# Engineering a nanobody against HypA

The target is the bacterial hydrogenase maturation factor HypA.

Target sequence: MHEMGIAQQLVTIALDAIPDDIENPRVEKMNLRIGKLAAVVAHSLSFCLEVITRNTPLEGAELIIDEVPVCLHCESCNHEWQTDTPAFGCPACKNGQVTMISGREIEISSIELADDQTIEK

Starting nanobody, numbered sequentially rather than by an antibody scheme: EVQLVESGGGVVQPGGSLRLSCAASGFTFSSYPMYWYRQAAGIERELIASIDKNGRIYYVDSVKGRFTISRDNSENTMYLQMNSLRAEDTGLYYCATFNNSKKKQDLVWGQGTLVTVSS

Structure prediction before any mutation:
């Protein structure tokens, strides 16, 4: 549902990453960090990005997604652990307040520009 | 090399104000977007404000109307004016930009400056 708005934000940031002193820039890769519990459907986000990037230097760029695991922290005993599933309670002290320290990211980490001096045919 | 140094963090009462600065070097500052991110305890680092090379500004809803981002290209410095601070604004504040590498543009970060909003 939010994928078009998220895609627009990511494209704006990615276009901002292109240095002004490059003539006819072409982006080869967009690297993203997306948390396992991020409120996005990766397929829908990829489709939105494909549409929004048409006729931009990002058109045709490979989308590289680094999936960020859910990492939890216990405020009582400072234990940290990763989980693949929703888990309740700190595994060490059982009654600590648990907070999420990663797993909801939706951010660009980098772009990679094409080598415009290299032509392969 | 790109260097970003945040400053201006401190302890402030609810409703107070702080001004953060991000001193930048190692790249053509005026040609690059600048970003403020915030990391509260137990929460992932999140974008809160951005300003591009043309002065176009973005804020997340939680800070809109209270925070003002600006840049001074003659001083190679970005600012974040934070007004009407709340306890939920407590966290480590980072500035970020893309490096000036020819092929790969990585988002790079400063070390952060701590803001604590408490009675």
């Amino acid at each position: 549902m939010h994928e078009m708005g998220i895609a627009q934000q990511l494209v704006t940031i990615a276009l901002d990453a292109i240095p002004d002193d490059i003539e006819n820039p072409r982006v080869e890769k967009m690297n993203l960090r997306i948390g396992k519990l991020a409120a996005v459907v990766a397929h829908s986000l990829s489709f939105c990005l494909e549409v929004i990037t048409r006729n931009t230097p990002l058109e045709g760029a490979e989308l590289i997604i680094d999936e960020v695991p859910v990492c939890l922290h216990c405020e009582s005993c400072n234990h940290e652990w990763q989980t693949d599933t929703p888990a309740f309670g700190c595994p060490a002290c059982k009654n600590g307040q648990v907070t999420m320290i990663s797993g909801r990211e939706i951010e660009i980490s980098s772009i990679e520009l094409a080598d415009d001096q290299t032509i392969e045919k | 090399e790109v260097q970003l140094v945040e400053s201006g963090g401190g302890v402030v009462q609810p409703g107070g104000s702080l001004r953060l600065s991000c001193a930048a070097s190692g790249f053509t500052f005026s040609s690059y977007p600048m970003y403020w991110y915030r990391q509260a305890a137990g929460i992932e680092r999140e974008l809160i404000a951005s300003i591009d090379k043309n002065g176009r500004i973005y804020y997340v809803d939680s800070v809109k109307g209270r925070f003002t981002i600006s840049r001074d290209n003659s001083e190679n410095t970005m600012y974040l004016q934070m007004n009407s601070l709340r306890a939920e604004d407590t966290g480590l504040y980072y500035c970020a930009t893309f490096n000036n590498s020819k092929k790969k543009q990585d988002l790079v970060w400063g070390q952060g400056t701590l803001v604590t909003v408490s009675s």

All structures and outcomes below are computed predictions, and none comes from an experiment.

## Round 1: p.Asp106Gly

The change p.Asp106Gly, in the nanobody's CDR3, ranks lower than the starting design, which remains the incumbent. Asp106 only grazes target Ser109 and Ser110, and the variant cannot be placed reliably on HypA. Such light contacts explain little, although glycine may make this stretch of backbone too flexible.

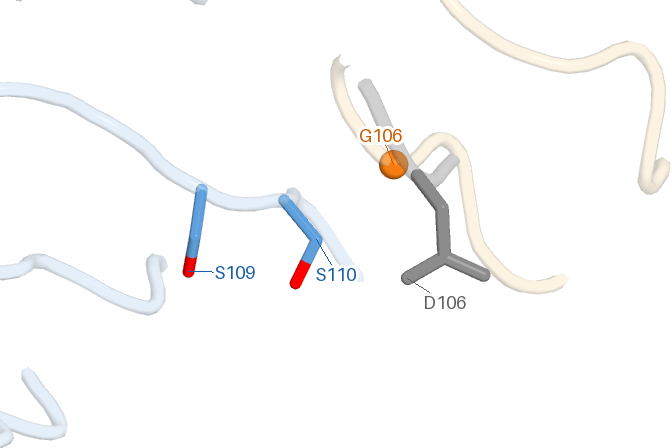
The change p.Asp106Gly beside target Ser109 and Ser110, with the old side chain in gray, the new residue in orange and target residues in blue. The close-ups each come from a single predicted structure, whose polar contacts are dashed; the text counts only contacts that most of the models share.

## Round 2: p.Tyr35Leu and p.Phe98Tyr

Together, p.Tyr35Leu in CDR1 and p.Phe98Tyr in CDR3 are predicted to destabilize the complex. In the incumbent, both aromatic rings rest against target Ile13, and Phe98 also meets Ala17 on the same helix. The variant has no dependable binding geometry. Losing a ring or adding a hydroxyl could disturb this nonpolar patch, but the effects cannot be separated. Neither change is kept.

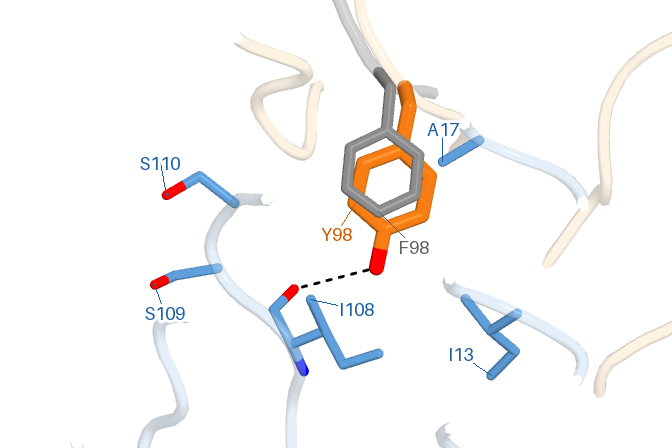
The change p.Phe98Tyr among target Ile13, Ala17, Ile108, Ser109 and Ser110.

## Round 3: p.Pro33His and p.Gln105Gly

Combining p.Pro33His in CDR1 with p.Gln105Gly in CDR3 gives a design that ranks worse, so the incumbent stays. Pro33 lies against target Asp16. Gln105 contacts target Ala17, Pro19 and Ile111, and its backbone hydrogen-bonds to that of Ile111. The variant's placement is uncertain. Both changes could loosen their loops, and either might be responsible.

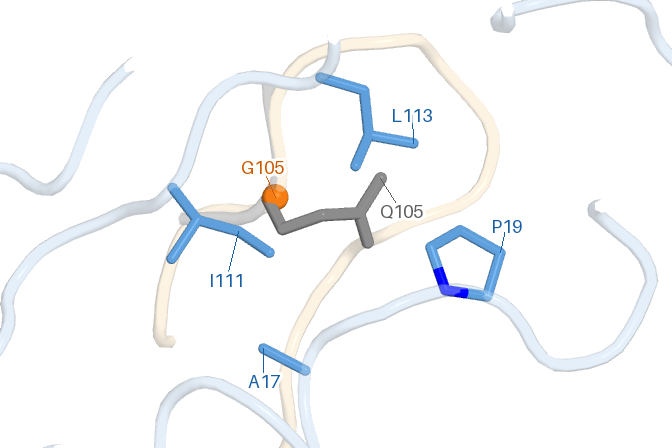
The change p.Gln105Gly near target Ala17, Pro19, Ile111 and Leu113.

## Round 4: p.Tyr58Phe

With p.Tyr58Phe in CDR2, the design ranks about the same, and the incumbent is retained. Tyr58 makes only glancing contact with target Gln9, which suggests that its hydroxyl contributes little. The variant is not positioned clearly enough to tell what the phenylalanine touches.

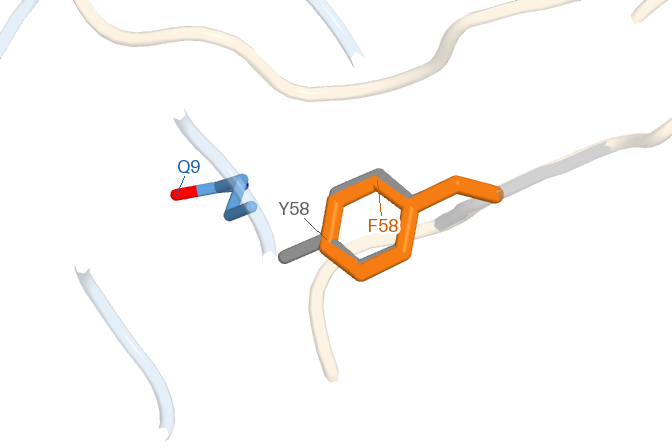
The change p.Tyr58Phe near target Gln9, with the variant laid onto the incumbent's pose.

## Round 5: p.Phe98Val

The p.Phe98Val variant is expected to be a weaker binder and is set aside. Valine is hydrophobic but much shorter than phenylalanine, so it probably cannot span target Ile13 and Ala17 as the ring does. No reliable model of the new complex is available to confirm this.

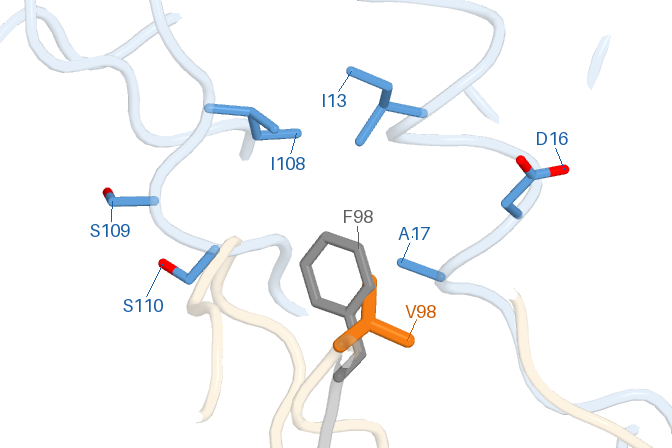
The change p.Phe98Val, superposed on the incumbent's pose, near target Ile13, Ala17 and Ile108.

## Round 6: p.Phe98Leu

The change p.Phe98Leu also ranks lower, and phenylalanine stays. Leucine reaches farther than valine, yet this variant too lacks a well-defined position on the target. The two results suggest that hydrophobicity alone is insufficient, and that the surface at target Ile13 and Ala17 suits a broad, flat side chain.

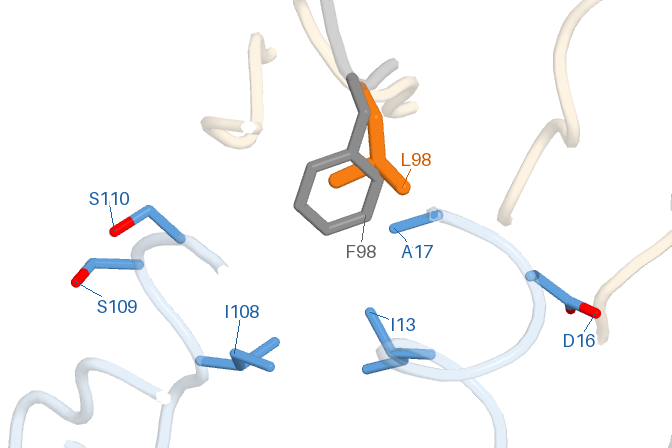
The change p.Phe98Leu beside target Ile13, Ala17 and Ile108.

## Round 7: p.Lys103Asn

In CDR3, p.Lys103Asn is predicted to stabilize the complex, and the variant becomes the incumbent. Lysine and asparagine make the same main-chain hydrogen bond with target Leu113. The gains appear elsewhere: framework Arg45 forms a salt bridge with target Glu107, and binder Asp106 settles against target Ser110. The shorter, neutral side chain may help the nanobody seat itself, though the local contacts do not show how.

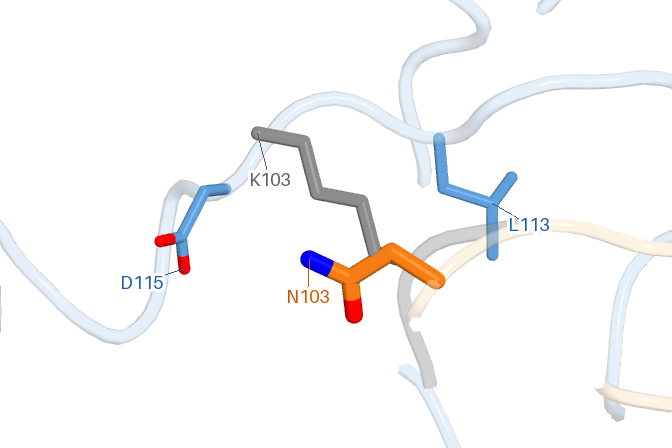
The change p.Lys103Asn beside target Leu113 and Asp115.

## Round 8: p.Asn100Tyr

The CDR3 change p.Asn100Tyr ranks far worse and is not kept. Asn100 has no persistent contact with HypA in this incumbent, and the tyrosine variant cannot be positioned with confidence. The contacts therefore leave the result unexplained. One possibility is that the loop, with its present neighboring side chains, cannot accommodate a large ring.

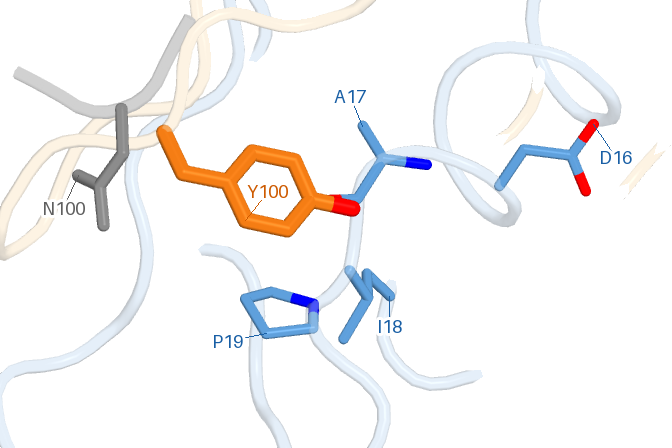
The change p.Asn100Tyr near target Asp16, Ala17, Ile18 and Pro19.

## Round 9: p.Asn103Glu

A much weaker binder is expected from p.Asn103Glu, so asparagine remains. Asn103 pairs with the backbone of target Leu113, whereas the glutamate's contacts are uncertain. This part of HypA carries Glu112 and Asp115, which makes repulsion of an added negative charge a plausible cause.

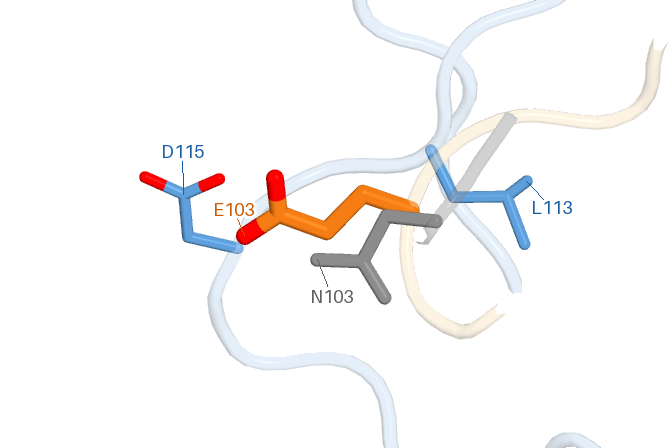
The change p.Asn103Glu beside target Leu113 and Asp115.

## Round 10: p.Gln105Glu

The change p.Gln105Glu ranks far lower, leaving the incumbent in place. Gln105 sits among the nonpolar target residues Ala17, Pro19 and Ile111. Glutamate has nearly the same shape but carries a charge that is costly to remove from water. That cost may explain the result, although the variant yields no trustworthy arrangement to inspect.

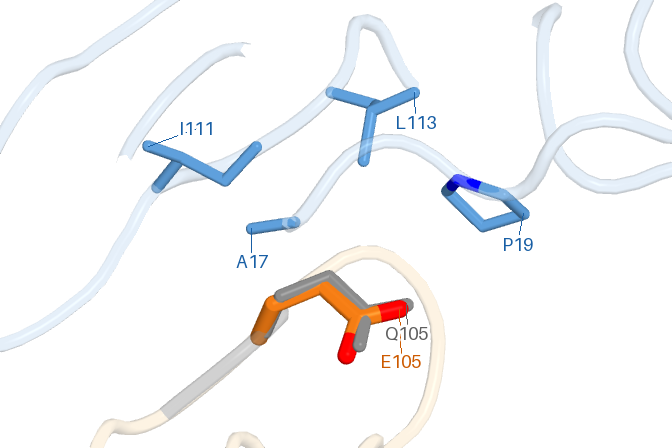
The change p.Gln105Glu among target Ala17, Pro19, Ile111 and Leu113.

## Round 11: p.Asp106Pro

Introducing p.Asp106Pro is predicted to destabilize the complex, and the change is dropped. Asp106 rests against target Ser110, while binder residues 105 and 107 hydrogen-bond to the backbone of the same target strand. Where proline would sit is unresolved, but its restricted backbone angles could distort this pairing.

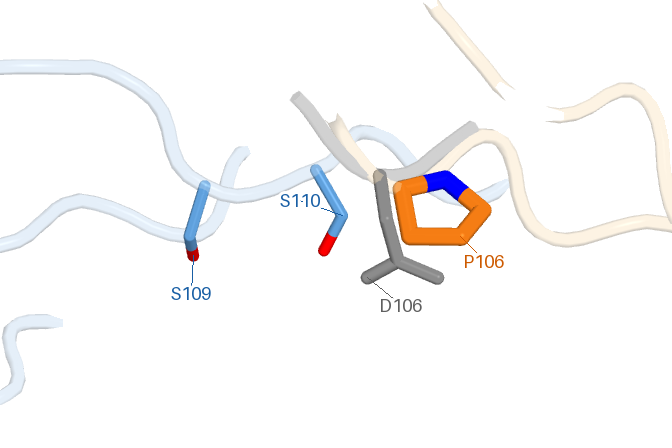
The change p.Asp106Pro beside target Ser109 and Ser110.

## Round 12: p.Phe98Trp

The p.Phe98Trp variant ranks higher and takes over as incumbent. Tryptophan keeps the contacts with target Ile13 and Ala17 and also reaches Ile108, so the larger ring appears to bridge helix and strand more fully.

Other CDR3 contacts shift as well. Binder Asn100 now touches target Ile119, and binder Lys102 pairs with that residue's backbone. Binder Gln105 gains a hydrogen bond to the backbone of target Ala17 while losing contact with Pro19.

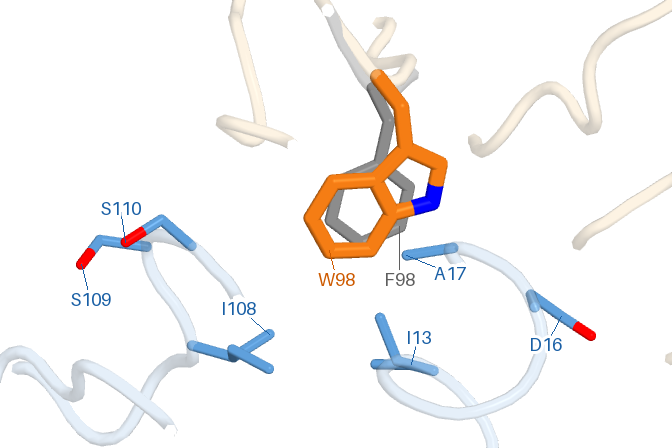
The change p.Phe98Trp among target Ile13, Ala17 and Ile108.

## Round 13: p.Asn100Tyr and p.Gln105Ala

Made together, p.Asn100Tyr and p.Gln105Ala rank far better, and both enter the incumbent. Beforehand, Asn100 touches target Ile119 and hydrogen-bonds to the backbone of Glu120. Tyr100 instead spreads across target Ala17, Pro19, Ile119, Glu120 and Lys121, and hydrogen-bonds to the backbone of Ala17, a role previously filled by Gln105.

Ala105 gives up glutamine's packing against target Ala17, Ile111 and Ile119 but preserves the main-chain bond with Ile111. Binder Lys102 adds a main-chain bond with target Glu120.

Tyrosine at position 100 ranks far worse in round 8, so its effect depends on context. Alanine may vacate space that the ring needs. However, Trp98 is also new since that round and p.Gln105Ala is not tested alone, so neither change can take sole credit.

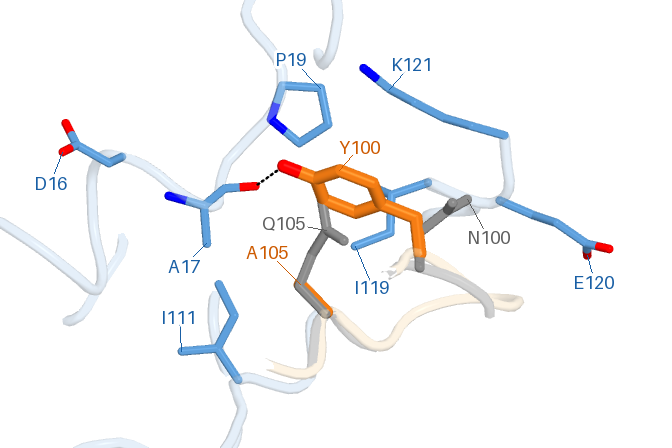
The changes p.Gln105Ala and p.Asn100Tyr with target Ala17, Pro19, Ile111, Ile119, Glu120 and Lys121.

## Round 14: p.Asp106Tyr

With p.Asp106Tyr, the nanobody is expected to be a weaker binder, and aspartate is retained. In this incumbent Asp106 only brushes target Ser109 and Ser110. Tyrosine makes fuller contact with Ser110, but the main-chain bond between binder Lys102 and target Glu120 disappears. The local gain may come at the expense of the loop's fit elsewhere.

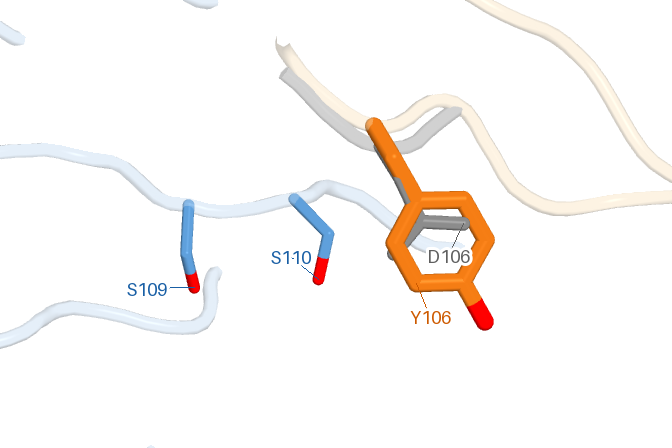
The change p.Asp106Tyr beside target Ser109 and Ser110.

## Round 15: p.Pro33Ala and p.Tyr35Pro

The CDR1 pair p.Pro33Ala and p.Tyr35Pro is predicted to destabilize the complex greatly, and the incumbent stands. Pro33 leans on target Asp16, to which Tyr35 now donates a hydrogen bond. In the variant, Ala33 scarcely reaches Asp16 and Pro35 has no lasting target contact, although binder Tyr37 gains one with target Ile13. The loosened hold on Asp16 probably matters, and proline could also strain the nanobody's backbone, but each change's share is unknown.

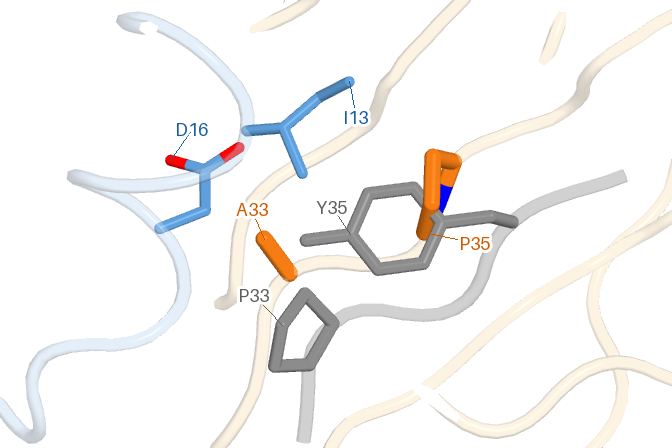
The changes p.Tyr35Pro and p.Pro33Ala beside target Ile13 and Asp16.

## Round 16: p.Tyr100Gln

The change p.Tyr100Gln ranks lower and is not adopted. Glutamine keeps the hydrogen bond to target Ala17 and the contact with Pro19, but loses the packing against Ala17 and Ile119 through Lys121. Binder Lys102 loses its main-chain pairing with target Glu120, and binder Lys104 leaves target Ser110. New contacts from binder Tyr35 and Trp98 to the target helix do not compensate, suggesting that the ring's broad coverage matters.

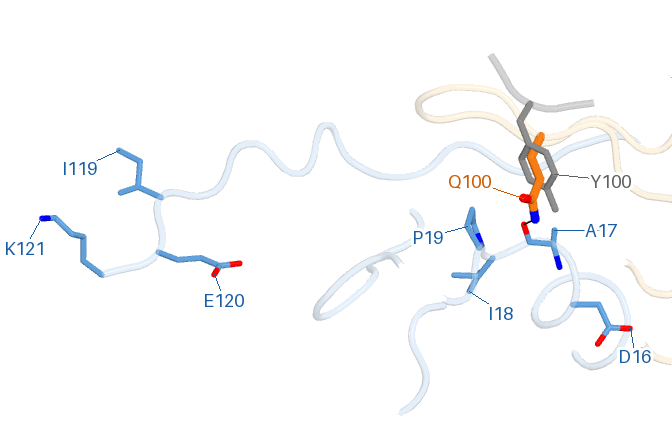
The change p.Tyr100Gln among target Ala17, Pro19, Ile119, Glu120 and Lys121.

## Round 17: p.Ala105Gly

The p.Ala105Gly variant ranks far worse, so alanine stays. Glycine retains the main-chain bond with target Ile111, but the one between binder Lys102 and target Glu120 is lost. The same loss accompanies milder declines in rounds 14 and 16, so it is unlikely to be the whole explanation. Glycine's flexibility may make the bound shape of CDR3 harder to hold.

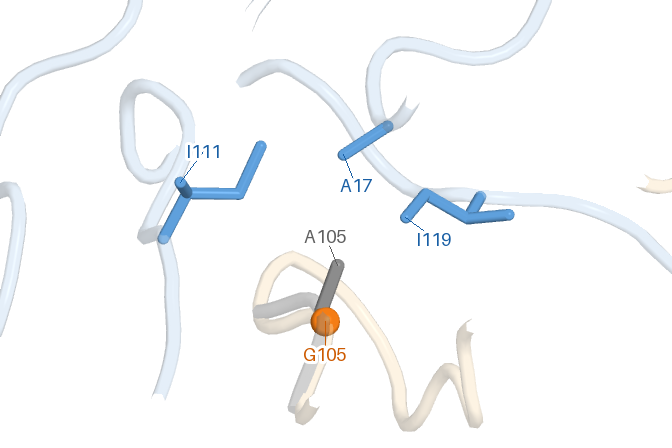
The change p.Ala105Gly near target Ala17, Ile111 and Ile119.

## Round 18: p.Tyr100Ile

A weaker binder is expected from p.Tyr100Ile, and the incumbent is unchanged. Isoleucine contacts only target Ile119, giving up the hydrogen bond to Ala17 and the rest of tyrosine's packing. Binder Lys104 also loses contact with target Ser110. Taken with the glutamine result, this suggests that the site favors a large ring combined with a polar tip.

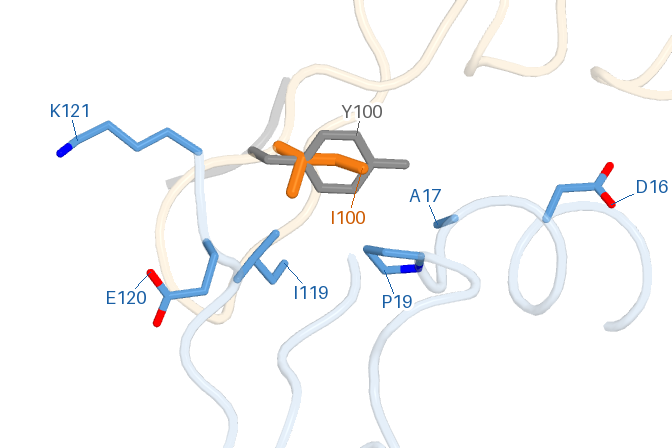
The change p.Tyr100Ile among target Ala17, Pro19, Ile119, Glu120 and Lys121.

## The final design

The best design is the incumbent from round 13, carrying p.Phe98Trp, p.Asn100Tyr, p.Lys103Asn and p.Gln105Ala. It ranks far higher than the start, and its interface is predicted with confidence.

Final sequence: EVQLVESGGGVVQPGGSLRLSCAASGFTFSSYPMYWYRQAAGIERELIASIDKNGRIYYVDSVKGRFTISRDNSENTMYLQMNSLRAEDTGLYYCATWNYSKNKADLVWGQGTLVTVSS

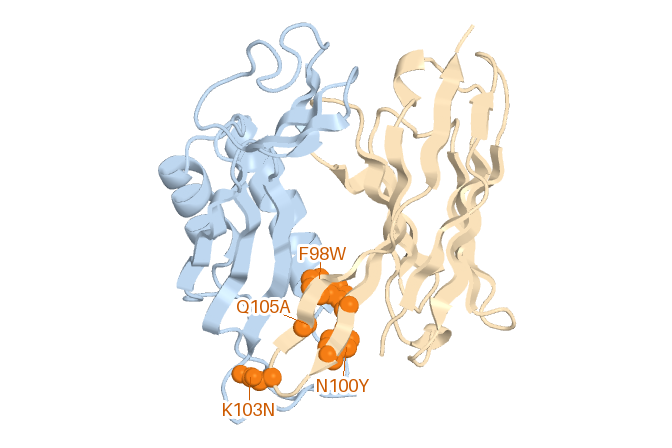
The whole final complex, with HypA in pale blue, the nanobody in pale orange and side chains that differ from the start as orange spheres.

## What HypA wants from a binder

The predictions favor a CDR3 that pairs with the target's backbone. Binder Asn103, Ala105 and Leu107 bond to target Leu113, Ile111 and Ser109, respectively, while binder Lys102 holds the target loop at Ile119 and Glu120.

Position 98 favors a large aromatic side chain, with tryptophan covering target Ile13, Ala17 and Ile108. Tyrosine is favored at 100 when accompanied by Trp98 and a small alanine at 105. Position 103 suits neutral asparagine, which in the final model also hydrogen-bonds to target Asp115. At 106, aspartate outranks every replacement tried despite its light contacts.

Around this core, binder Pro33 and Tyr35 engage target Asp16, and binder Leu47 covers target Gln9 and Ile13. Binder Arg45 and Lys53 form salt bridges with target Glu107 and Asp20, although positions 45, 47 and 53 are not varied here.

The predictions disfavor glutamate at 103 or 105, glycine at 105 or 106, proline or tyrosine at 106, and smaller nonaromatic replacements for the rings at 98 and 100. They also disfavor the changes tried at 33 and 35, though that evidence comes only from paired changes.